# Substitutions in a nanobody against a Streptomyces glyoxalase

The site on this Streptomyces glyoxalase poses a problem of mixed chemistry. Its strands and loops set nonpolar side chains beside polar and ionizable ones, so a binder has to cover the greasy patches without leaving buried polar groups unpaired. The binder here is a 112-residue nanobody.

Target sequence: MSTPAAGPPLPVTTLLAVAPVTDLPRATTWYTHLLGRPADTHPMPSLAEWQLTPDTWLQLFHSPEHAGSTLINIGVPDLDRALAELAERGLEADTPQEGAGGTVRFAALYDPEGNRVTLIEGRG

Starting nanobody: EVQLVESGGGLVQAGGSLRLSCVASGIIFPNGAMAWYRQPPGNERDWVATILGRMTDYADSVKGRFTVSRDNAKNTLYLQMNSLEPEDTATYYCWDYLADIWGQGTLVTVSS

Co-folded model of the target and the binder:
Amino acid sequence: MSTPAAGPPLPVTTLLAVAPVTDLPRATTWYTHLLGRPADTHPMPSLAEWQLTPDTWLQLFHSPEHAGSTLINIGVPDLDRALAELAERGLEADTPQEGAGGTVRFAALYDPEGNRVTLIEGRG
Amino acid sequence: EVQLVESGGGLVQAGGSLRLSCVASGIIFPNGAMAWYRQPPGNERDWVATILGRMTDYADSVKGRFTVSRDNAKNTLYLQMNSLEPEDTATYYCWDYLADIWGQGTLVTVSS
């Protein structure tokens, strides 16, 4: 029995995810409340960014023509606690749902632009 | 090592046009953020324009007059400057976000 050798995987070191927005100050405030801290840097007036993990970044970029259609999934260790803290900050999520036969739980929030941010427990 | 080199500056009459180029001497990420800044004589460096993927954004003072673009095949960022005013007089710099490097600048002088 012979199986073709697999090629090497892409050696990924960093992920930067970009969410286009129409109103950068307003969006920055919303994500400050979501993440519980101000943006880590503003590399230029068009761009605000948070380092979510050592290797991942969320970036907001001012681009009205491309805004409103971003889907971002963020893993969290304790969904119920996260949602309670967000509610105290004035952020409301959809009712939590279960997936994968009960192995994951998730709930979505929507930023002022209509981008969807889903918090997921149990993905890793 | 990536280096950025700007060119295309010079003396131009008010109302005129110039196109600036910024050539990268290495491979840059074709969808990464790059920007133009300018430093007027005796002043701080001011943001002019950004390109990120296909998205662009501009400082209010240049919106409608300047256009940023890039040619990934040539590793080159451009700034097309139209309807130039004396207030546009500055040294223009390009900047690459991922490499965090600046070019050495090209001087634009707009005479009235």
């Amino acid at each position: 029995m012979s199986t073709p050798a697999a090629g090497p995987p892409l050696p990924v070191t960093t992920l930067l995810a970009v969410a286009p927005v129409t109103d950068l100050p307003r969006a920055t405030t919303w994500y400050t409340h979501l993440l519980g801290r101000p943006a880590d840097t503003h590399p230029m007036p068009s761009l605000a960014e948070w380092q979510l993990t050592p290797d991942t970044w969320l970036q907001l970029f001012h681009s009205p023509e491309h805004a409103g259609s971003t889907l971002i999934n963020i893993g969290v260790p304790d969904l119920d606690r996260a949602l309670a803290e967000l509610a105290e900050r004035g952020l409301e999520a959809d009712t939590p749902q279960e997936g994968a036969g009960g192995t994951v739980r998730f709930a979505a929030l929507y930023d002022p632009e209509g981008n969807r941010v889903t918090l997921i427990e149990g993905r890793g | 090592e990536v280096q950025l080199v700007e060119s295309g500056g010079g003396l131009v009459q008010a109302g005129g046009s110039l196109r600036l180029s910024c050539v990268a001497s290495g491979i840059i990420f074709p969808n990464g953020a790059m920007a133009w800044y300018r430093q007027p004589p005796g002043n701080e460096r001011d943001w002019v324009a950004t390109i990120l993927g296909r998205m662009t954004d501009y400082a209010d003072s240049v919106k409608g007059r300047f256009t940023v673009s890039r040619d990934n095949a040539k590793n080159t960022l451009y700034l097309q400057m139209n309807s130039l005013e004396p207030e546009d007089t500055a040294t223009y710099y390009c900047w690459d976000y991922l490499a965090d490097i600046w070019g050495q600048g090209t001087l634009v002088t707009v005479s009235s």

Every reported effect comes from a computed assessment of a predicted interface, so neither structures nor outcomes are measured. Numbering is sequential along each chain and follows no antibody scheme.

At the start, the binder's CDR2 lies against target V18, P20, M44, S46, F61, H62, S63 and H66. CDR3 meets target P43, M44 and E49, and framework W47 rests on target P45. All substitutions are in the binder, and each mutant is made from and compared with the baseline, the best design so far.

## T50L+R54Q+D57Y

When introduced into this binder, T50L+R54Q+D57Y is predicted to impair binding severely. In the baseline's CDR2, T50 sits against target M44 and F61, R54 grazes target H66, and D57 hydrogen-bonds to target S46 and H62. The mutant has no reliable pose, so its contacts are unknown. Larger side chains at 50 and 57 may crowd the interface, but the three effects cannot be separated.

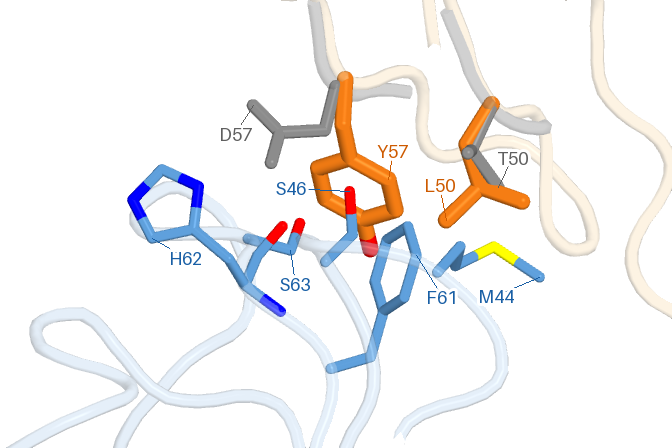
D57Y and T50L laid onto the baseline pose near target M44, S46, F61 and H62, with old side chains gray, new ones orange and target residues blue. Throughout, dashed lines are the polar contacts of just the one model drawn; the description keeps to bonds found in a majority of the models.

## L52N+T56N+Y97I

The L52N+T56N+Y97I mutant's predicted grip is far looser than before. Binder L52 normally covers target V18 and F61, while T56 only brushes target F61 and H62. In CDR3, Y97 lies against target P43 and hydrogen-bonds to target E49. The model cannot place the mutant with confidence. Putting a polar amide on a nonpolar patch and removing the tyrosine hydroxyl are both plausible costs.

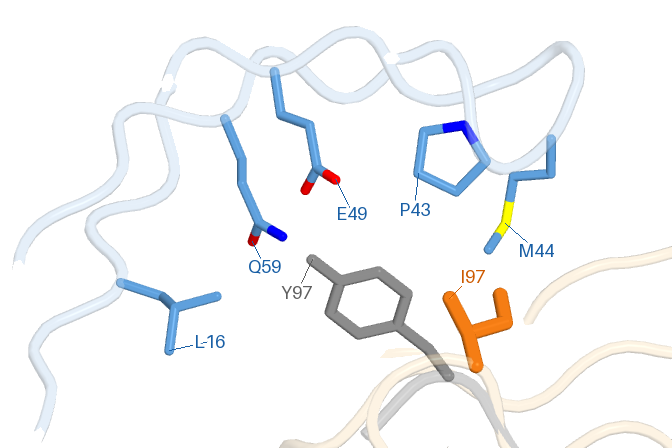
Y97I laid onto the baseline pose near target L16, P43, M44, E49 and Q59.

## L52F

In the L52F mutant, the modelled bond with the target is about as strong as in the baseline. Phenylalanine covers the same target residues as leucine, V18 and F61. The patch appears to accept either hydrophobic side chain, with no evident reward for a ring. The baseline keeps L52.

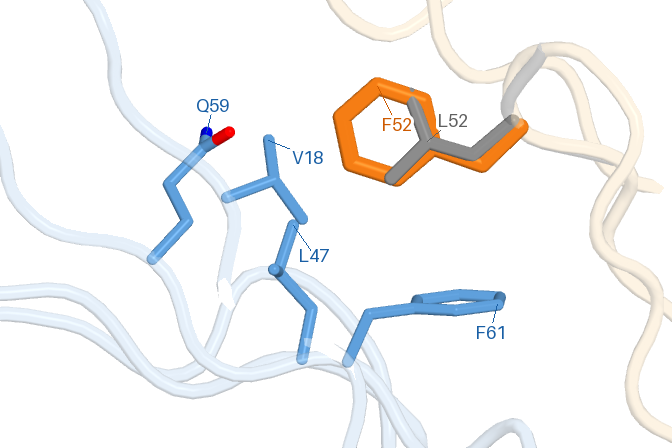
L52F beside target V18, L47, Q59 and F61.

## A33L+T50M+Y97W

If A33L+T50M+Y97W were made, binding would probably be badly compromised. A33, in CDR1, has only a glancing contact with target M44, which T50 also touches, and Y97 lies nearby on target P43. All three side chains grow, and no dependable pose results. Crowding around this target loop is one possible cause, and losing the hydroxyl that pairs with target E49 is another.

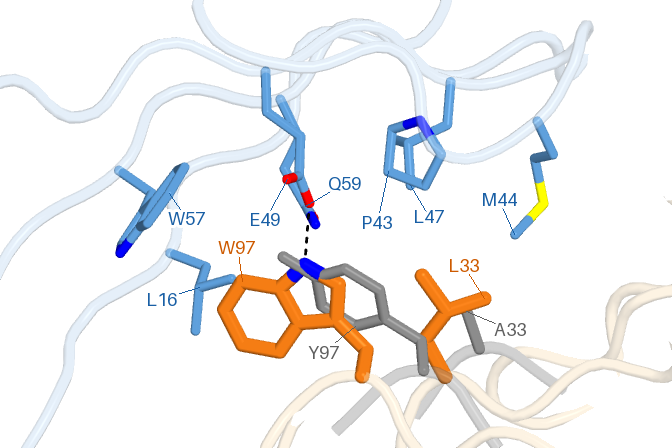
Y97W and A33L with target P43, M44, L47 and E49 among the residues drawn.

## D57V

Per the model, D57V probably impairs recognition of the target severely, leaving no trustworthy pose. Aspartate both touches and hydrogen-bonds to target S46 and H62. Valine is of similar size, but its side chain cannot accept a hydrogen bond. This single substitution suggests that the serine and histidine need a polar partner at binder position 57.

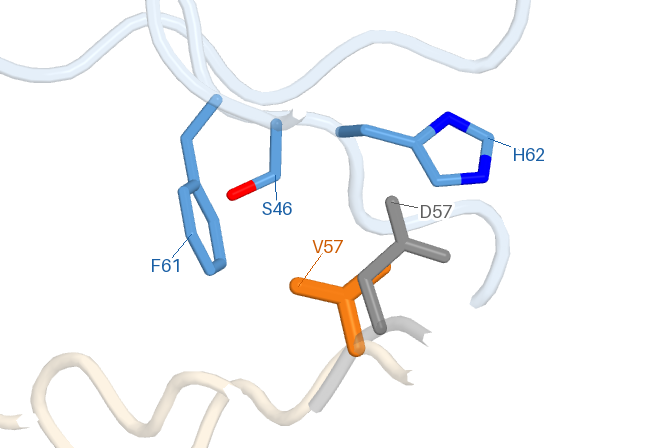
D57V beside target S46, F61 and H62.

## T50M

According to the structural model, T50M greatly decreases binding. Threonine fits against target M44 and F61, neighbors that might seem to suit methionine, yet the mutant finds no settled pose. The space is probably too tight for a longer side chain, and the hydroxyl may matter too. This substitution could by itself account for the loss seen with A33L+T50M+Y97W.

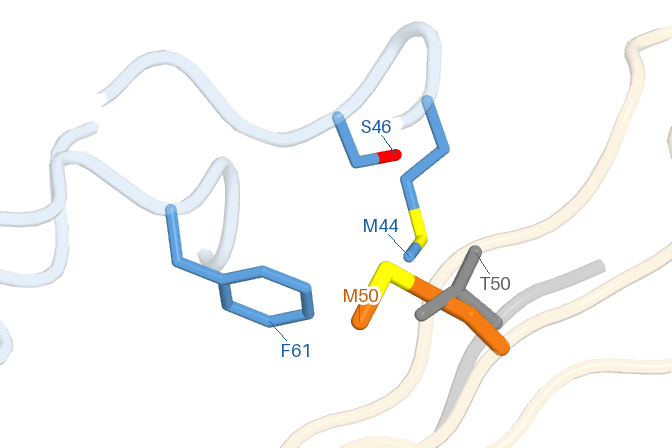
T50M beside target M44, S46 and F61.

## L52E

L52E is predicted to impair binding when introduced into this binder. It replaces the leucine over target V18 and F61 with a carboxylate, and the pose becomes uncertain. A charged group would give up water there with little in return. Since phenylalanine is tolerated, the likely requirement is nonpolar character more than exact shape.

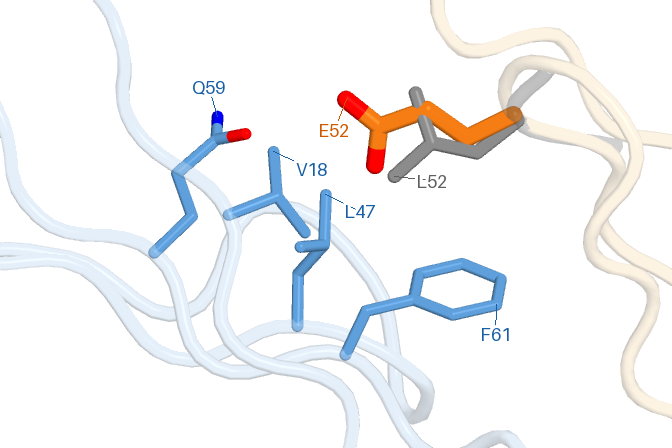
L52E beside target V18, L47, Q59 and F61.

## P30G+A99H

The P30G+A99H mutant's computed grip is tighter than before. Neither position 30 in CDR1 nor position 99 in CDR3 holds a steady contact with the target, before or after, so contacts do not explain the gain. Glycine frees a backbone that proline restrains, which might let CDR1 settle differently, but neither substitution is tested alone here. Both enter the baseline.

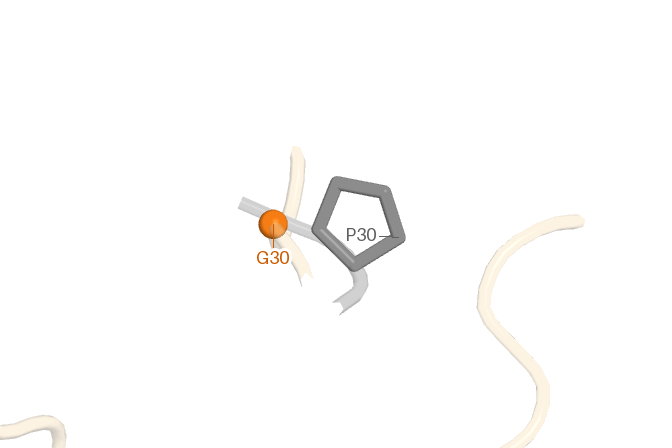
P30G, with no target residue close enough to be drawn.

## A33P+L52F+R54G

In the A33P+L52F+R54G mutant, the predicted bond with the target is stronger than in the baseline. Where A33 only skims target M44 and L47, proline packs against both. F52 keeps target V18 and F61 and adds Q59. G54 lightly touches target H66, whereas R54 has no steady contact in the baseline.

Binder Y97 also changes partners, gaining target M44 and L47 and leaving L16. Closer nonpolar packing around M44 and L47 may underlie the gain, though the credit belongs to the set. All three substitutions are carried forward.

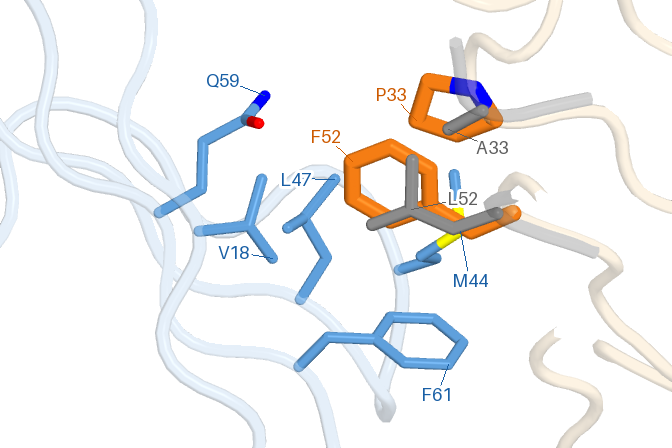
L52F and A33P beside target V18, M44, L47, Q59 and F61.

## F52L

If F52L were made in this new baseline, binding would probably be almost untouched. Leucine gives up target Q59 but still covers V18 and F61. The Q59 contact therefore seems dispensable, and the preceding gain more likely comes from A33P, R54G or the two together. The baseline retains F52.

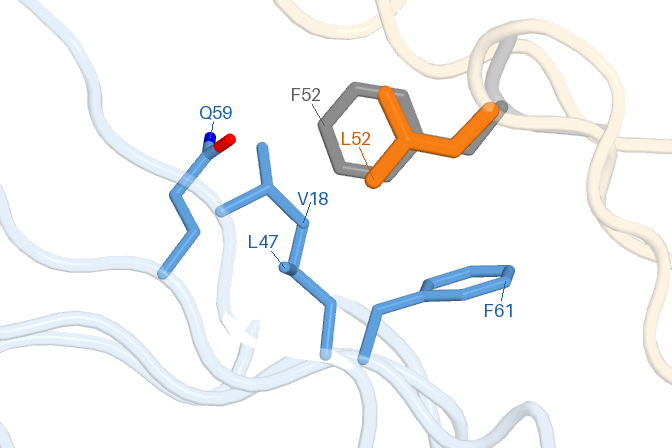
F52L beside target V18, L47, Q59 and F61.

## M55L+D57M+Y97L

Per the model, M55L+D57M+Y97L probably does great harm to recognition. In CDR2, M55 spans target P20, F61, S63 and H66. D57 hydrogen-bonds to target H62, and Y97 to target E49. The replacements can form neither bond, and no reliable pose emerges. D57V already suggests a cost for a nonpolar residue at 57, so little can be concluded about M55L itself.

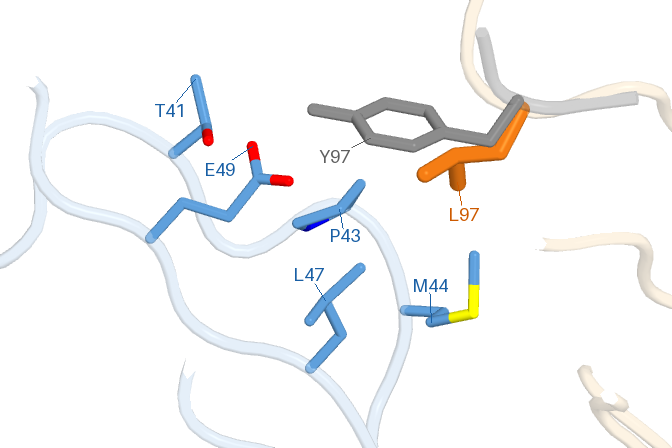
Y97L laid onto the baseline pose near target T41, P43, M44, L47 and E49.

## P33K+W95Y+Y97A

According to the structural model, P33K+W95Y+Y97A sharply decreases binding. In the baseline, P33, Y97 and the CDR3 residue W95 together surround target M44, with further contacts to target P43 and L47. The mutant brings a charge to this nonpolar cluster, shrinks one aromatic side chain and removes another. Any of these could explain why it cannot be placed with confidence.

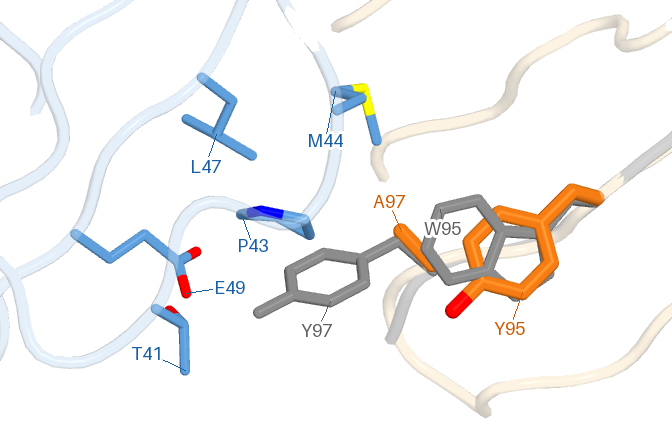
Y97A and W95Y laid onto the baseline pose near target T41, P43, M44, L47 and E49.

## L98P

When introduced into this binder, L98P improves predicted binding. Neither leucine nor proline at this CDR3 position makes a lasting contact with the target, so the effect appears indirect. Proline restricts the backbone next to Y97 and may help hold that tyrosine in place, although the contacts cannot confirm this. P98 joins the baseline.

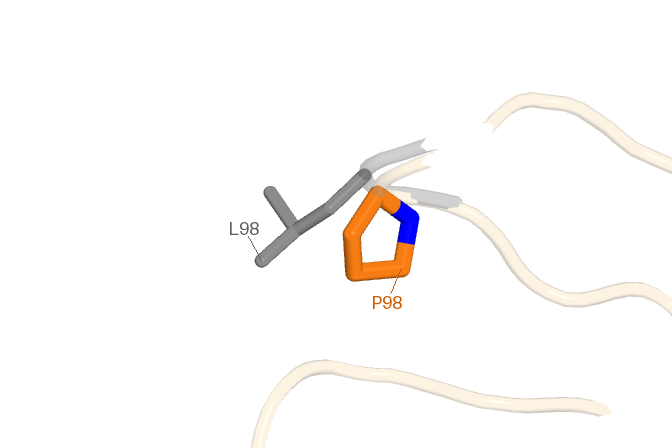
L98P, with no target residue close enough to be drawn.

## D57S+W95F+Y97V

The D57S+W95F+Y97V mutant's modelled grip is much looser than before, and its pose is unresolved. Serine is polar, but it is uncharged and may be too short to replace aspartate at target H62. Phenylalanine offers target P43 and M44 less surface than tryptophan does, and valine cannot hydrogen-bond to target E49. The share of each in the loss is unknown.

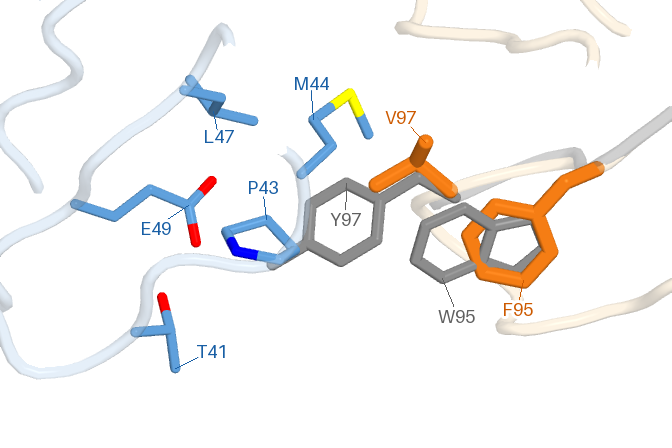
Y97V and W95F laid onto the baseline pose near target T41, P43, M44, L47 and E49.

## Y97I

In the Y97I mutant, the predicted bond with the target is far weaker than in the baseline, with no convincing pose. Tyrosine lies against target P43, M44, L47 and E49 and hydrogen-bonds to the glutamate. Isoleucine stays hydrophobic but lacks both the ring and the hydroxyl. The site probably needs tyrosine's combination of shape and polarity, which fits the losses in the combinations carrying tryptophan, leucine, alanine or valine here.

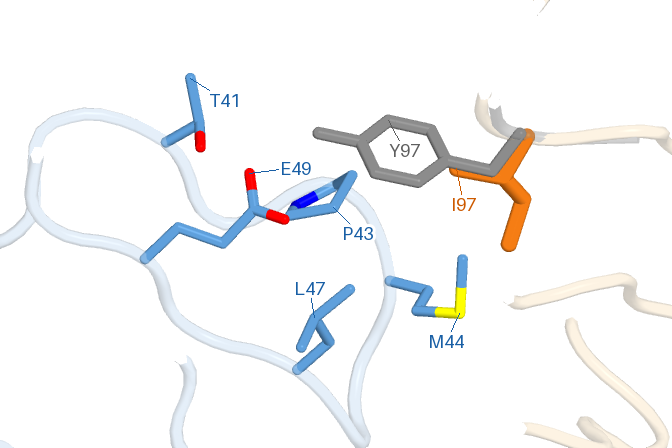
Y97I laid onto the baseline pose near target T41, P43, M44, L47 and E49.

## G30P+P33A+F52L

If G30P+P33A+F52L were made, binding would probably be compromised. All three restore starting residues. Position 30 still has no steady contact, and A33 merely brushes target M44 and L47, where proline packs against them. L52 keeps target V18 and F61 and trades Q59 for L47. Because F52L alone is about neutral in an earlier baseline, the loss probably arises in CDR1, from position 30, position 33 or both.

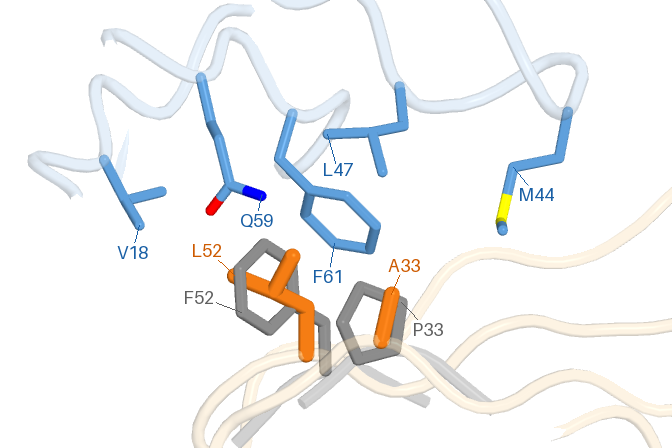
F52L and P33A beside target V18, M44, L47, Q59 and F61.

## F52A+D57S

Per the model, F52A+D57S probably impairs recognition severely. Alanine is likely too small to cover target V18 and F61 as phenylalanine or leucine does, while serine removes the carboxylate facing target S46 and H62. Two parts of the CDR2 contact change at once, and with no reliable pose the loss cannot be assigned to either.

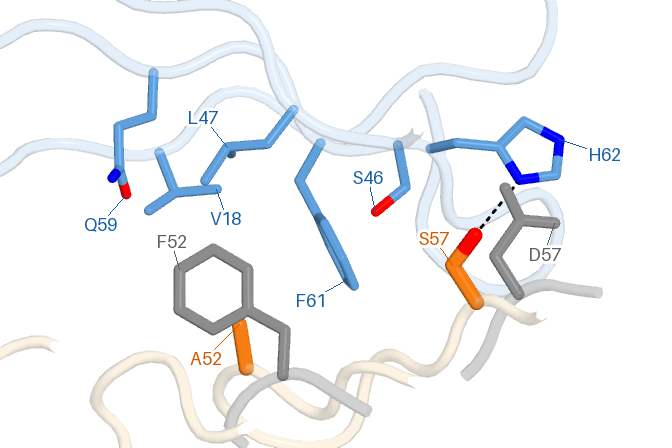
D57S and F52A with target V18, S46, L47, Q59, F61 and H62.

## T50L+F52L

According to the structural model, T50L+F52L greatly decreases binding and leaves the pose in doubt. In this baseline, T50 hydrogen-bonds to target S46 as well as touching target M44 and F61. Leucine at 52 has been tolerated over target V18 and F61, so T50L is the likelier cause. Like methionine, leucine adds bulk at position 50 and removes the hydroxyl.

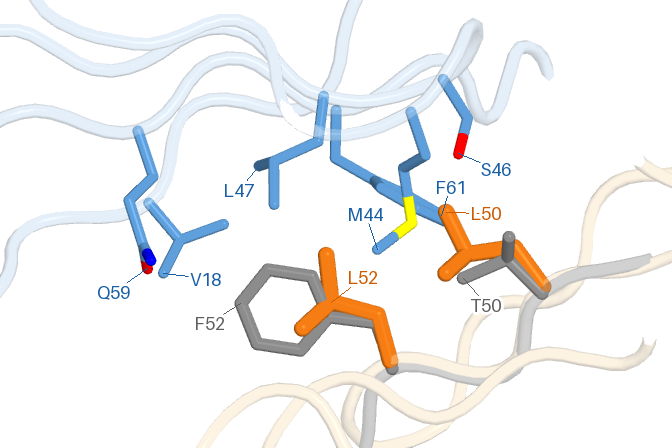
F52L and T50L laid onto the baseline pose near target V18, M44, S46, L47, Q59 and F61.

## What this target wants from a binder

The best design carries P30G+A33P+L52F+R54G+L98P+A99H. Its interface is modelled with confidence, and its predicted binding is far better than that of the starting nanobody.

Final nanobody: EVQLVESGGGLVQAGGSLRLSCVASGIIFGNGPMAWYRQPPGNERDWVATIFGGMTDYADSVKGRFTVSRDNAKNTLYLQMNSLEPEDTATYYCWDYPHDIWGQGTLVTVSS

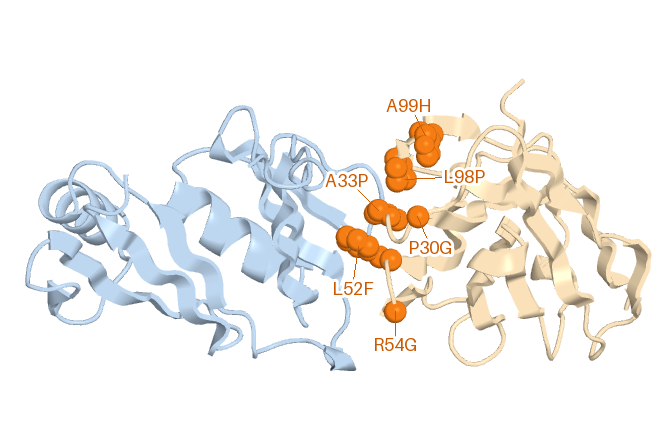
The whole final complex, with the target pale blue, the binder pale orange and the side chains that differ from the start as orange spheres.

The predictions favor broad nonpolar contact held in register by a few hydrogen bonds. Three binder positions stand out because a single substitution at each brings a large predicted loss. Position 50 favors a small threonine that fits against target M44 and F61 and can bond to S46. Position 57 favors aspartate facing target S46 and H62. Position 97 favors tyrosine, which covers target P43, M44 and L47 and bonds to E49.

Position 52 needs a sizable hydrophobic side chain over target V18 and F61, and leucine and phenylalanine serve about equally. Binder P33 and W95 complete the packing around target M44, M55 reaches from target P20 to H66, and W47 rests on target P45 and S46. The individual worth of these four is less certain, since P33, W95 and M55 change only in combinations and W47 never changes.

The predictions argue against extra bulk at 50, charge at 52, a nonpolar side chain at 57 and an aliphatic one at 97. They favor keeping that core and varying the loops around it, with proline at 98 and, as parts of combinations, G30 with H99 and P33 with G54.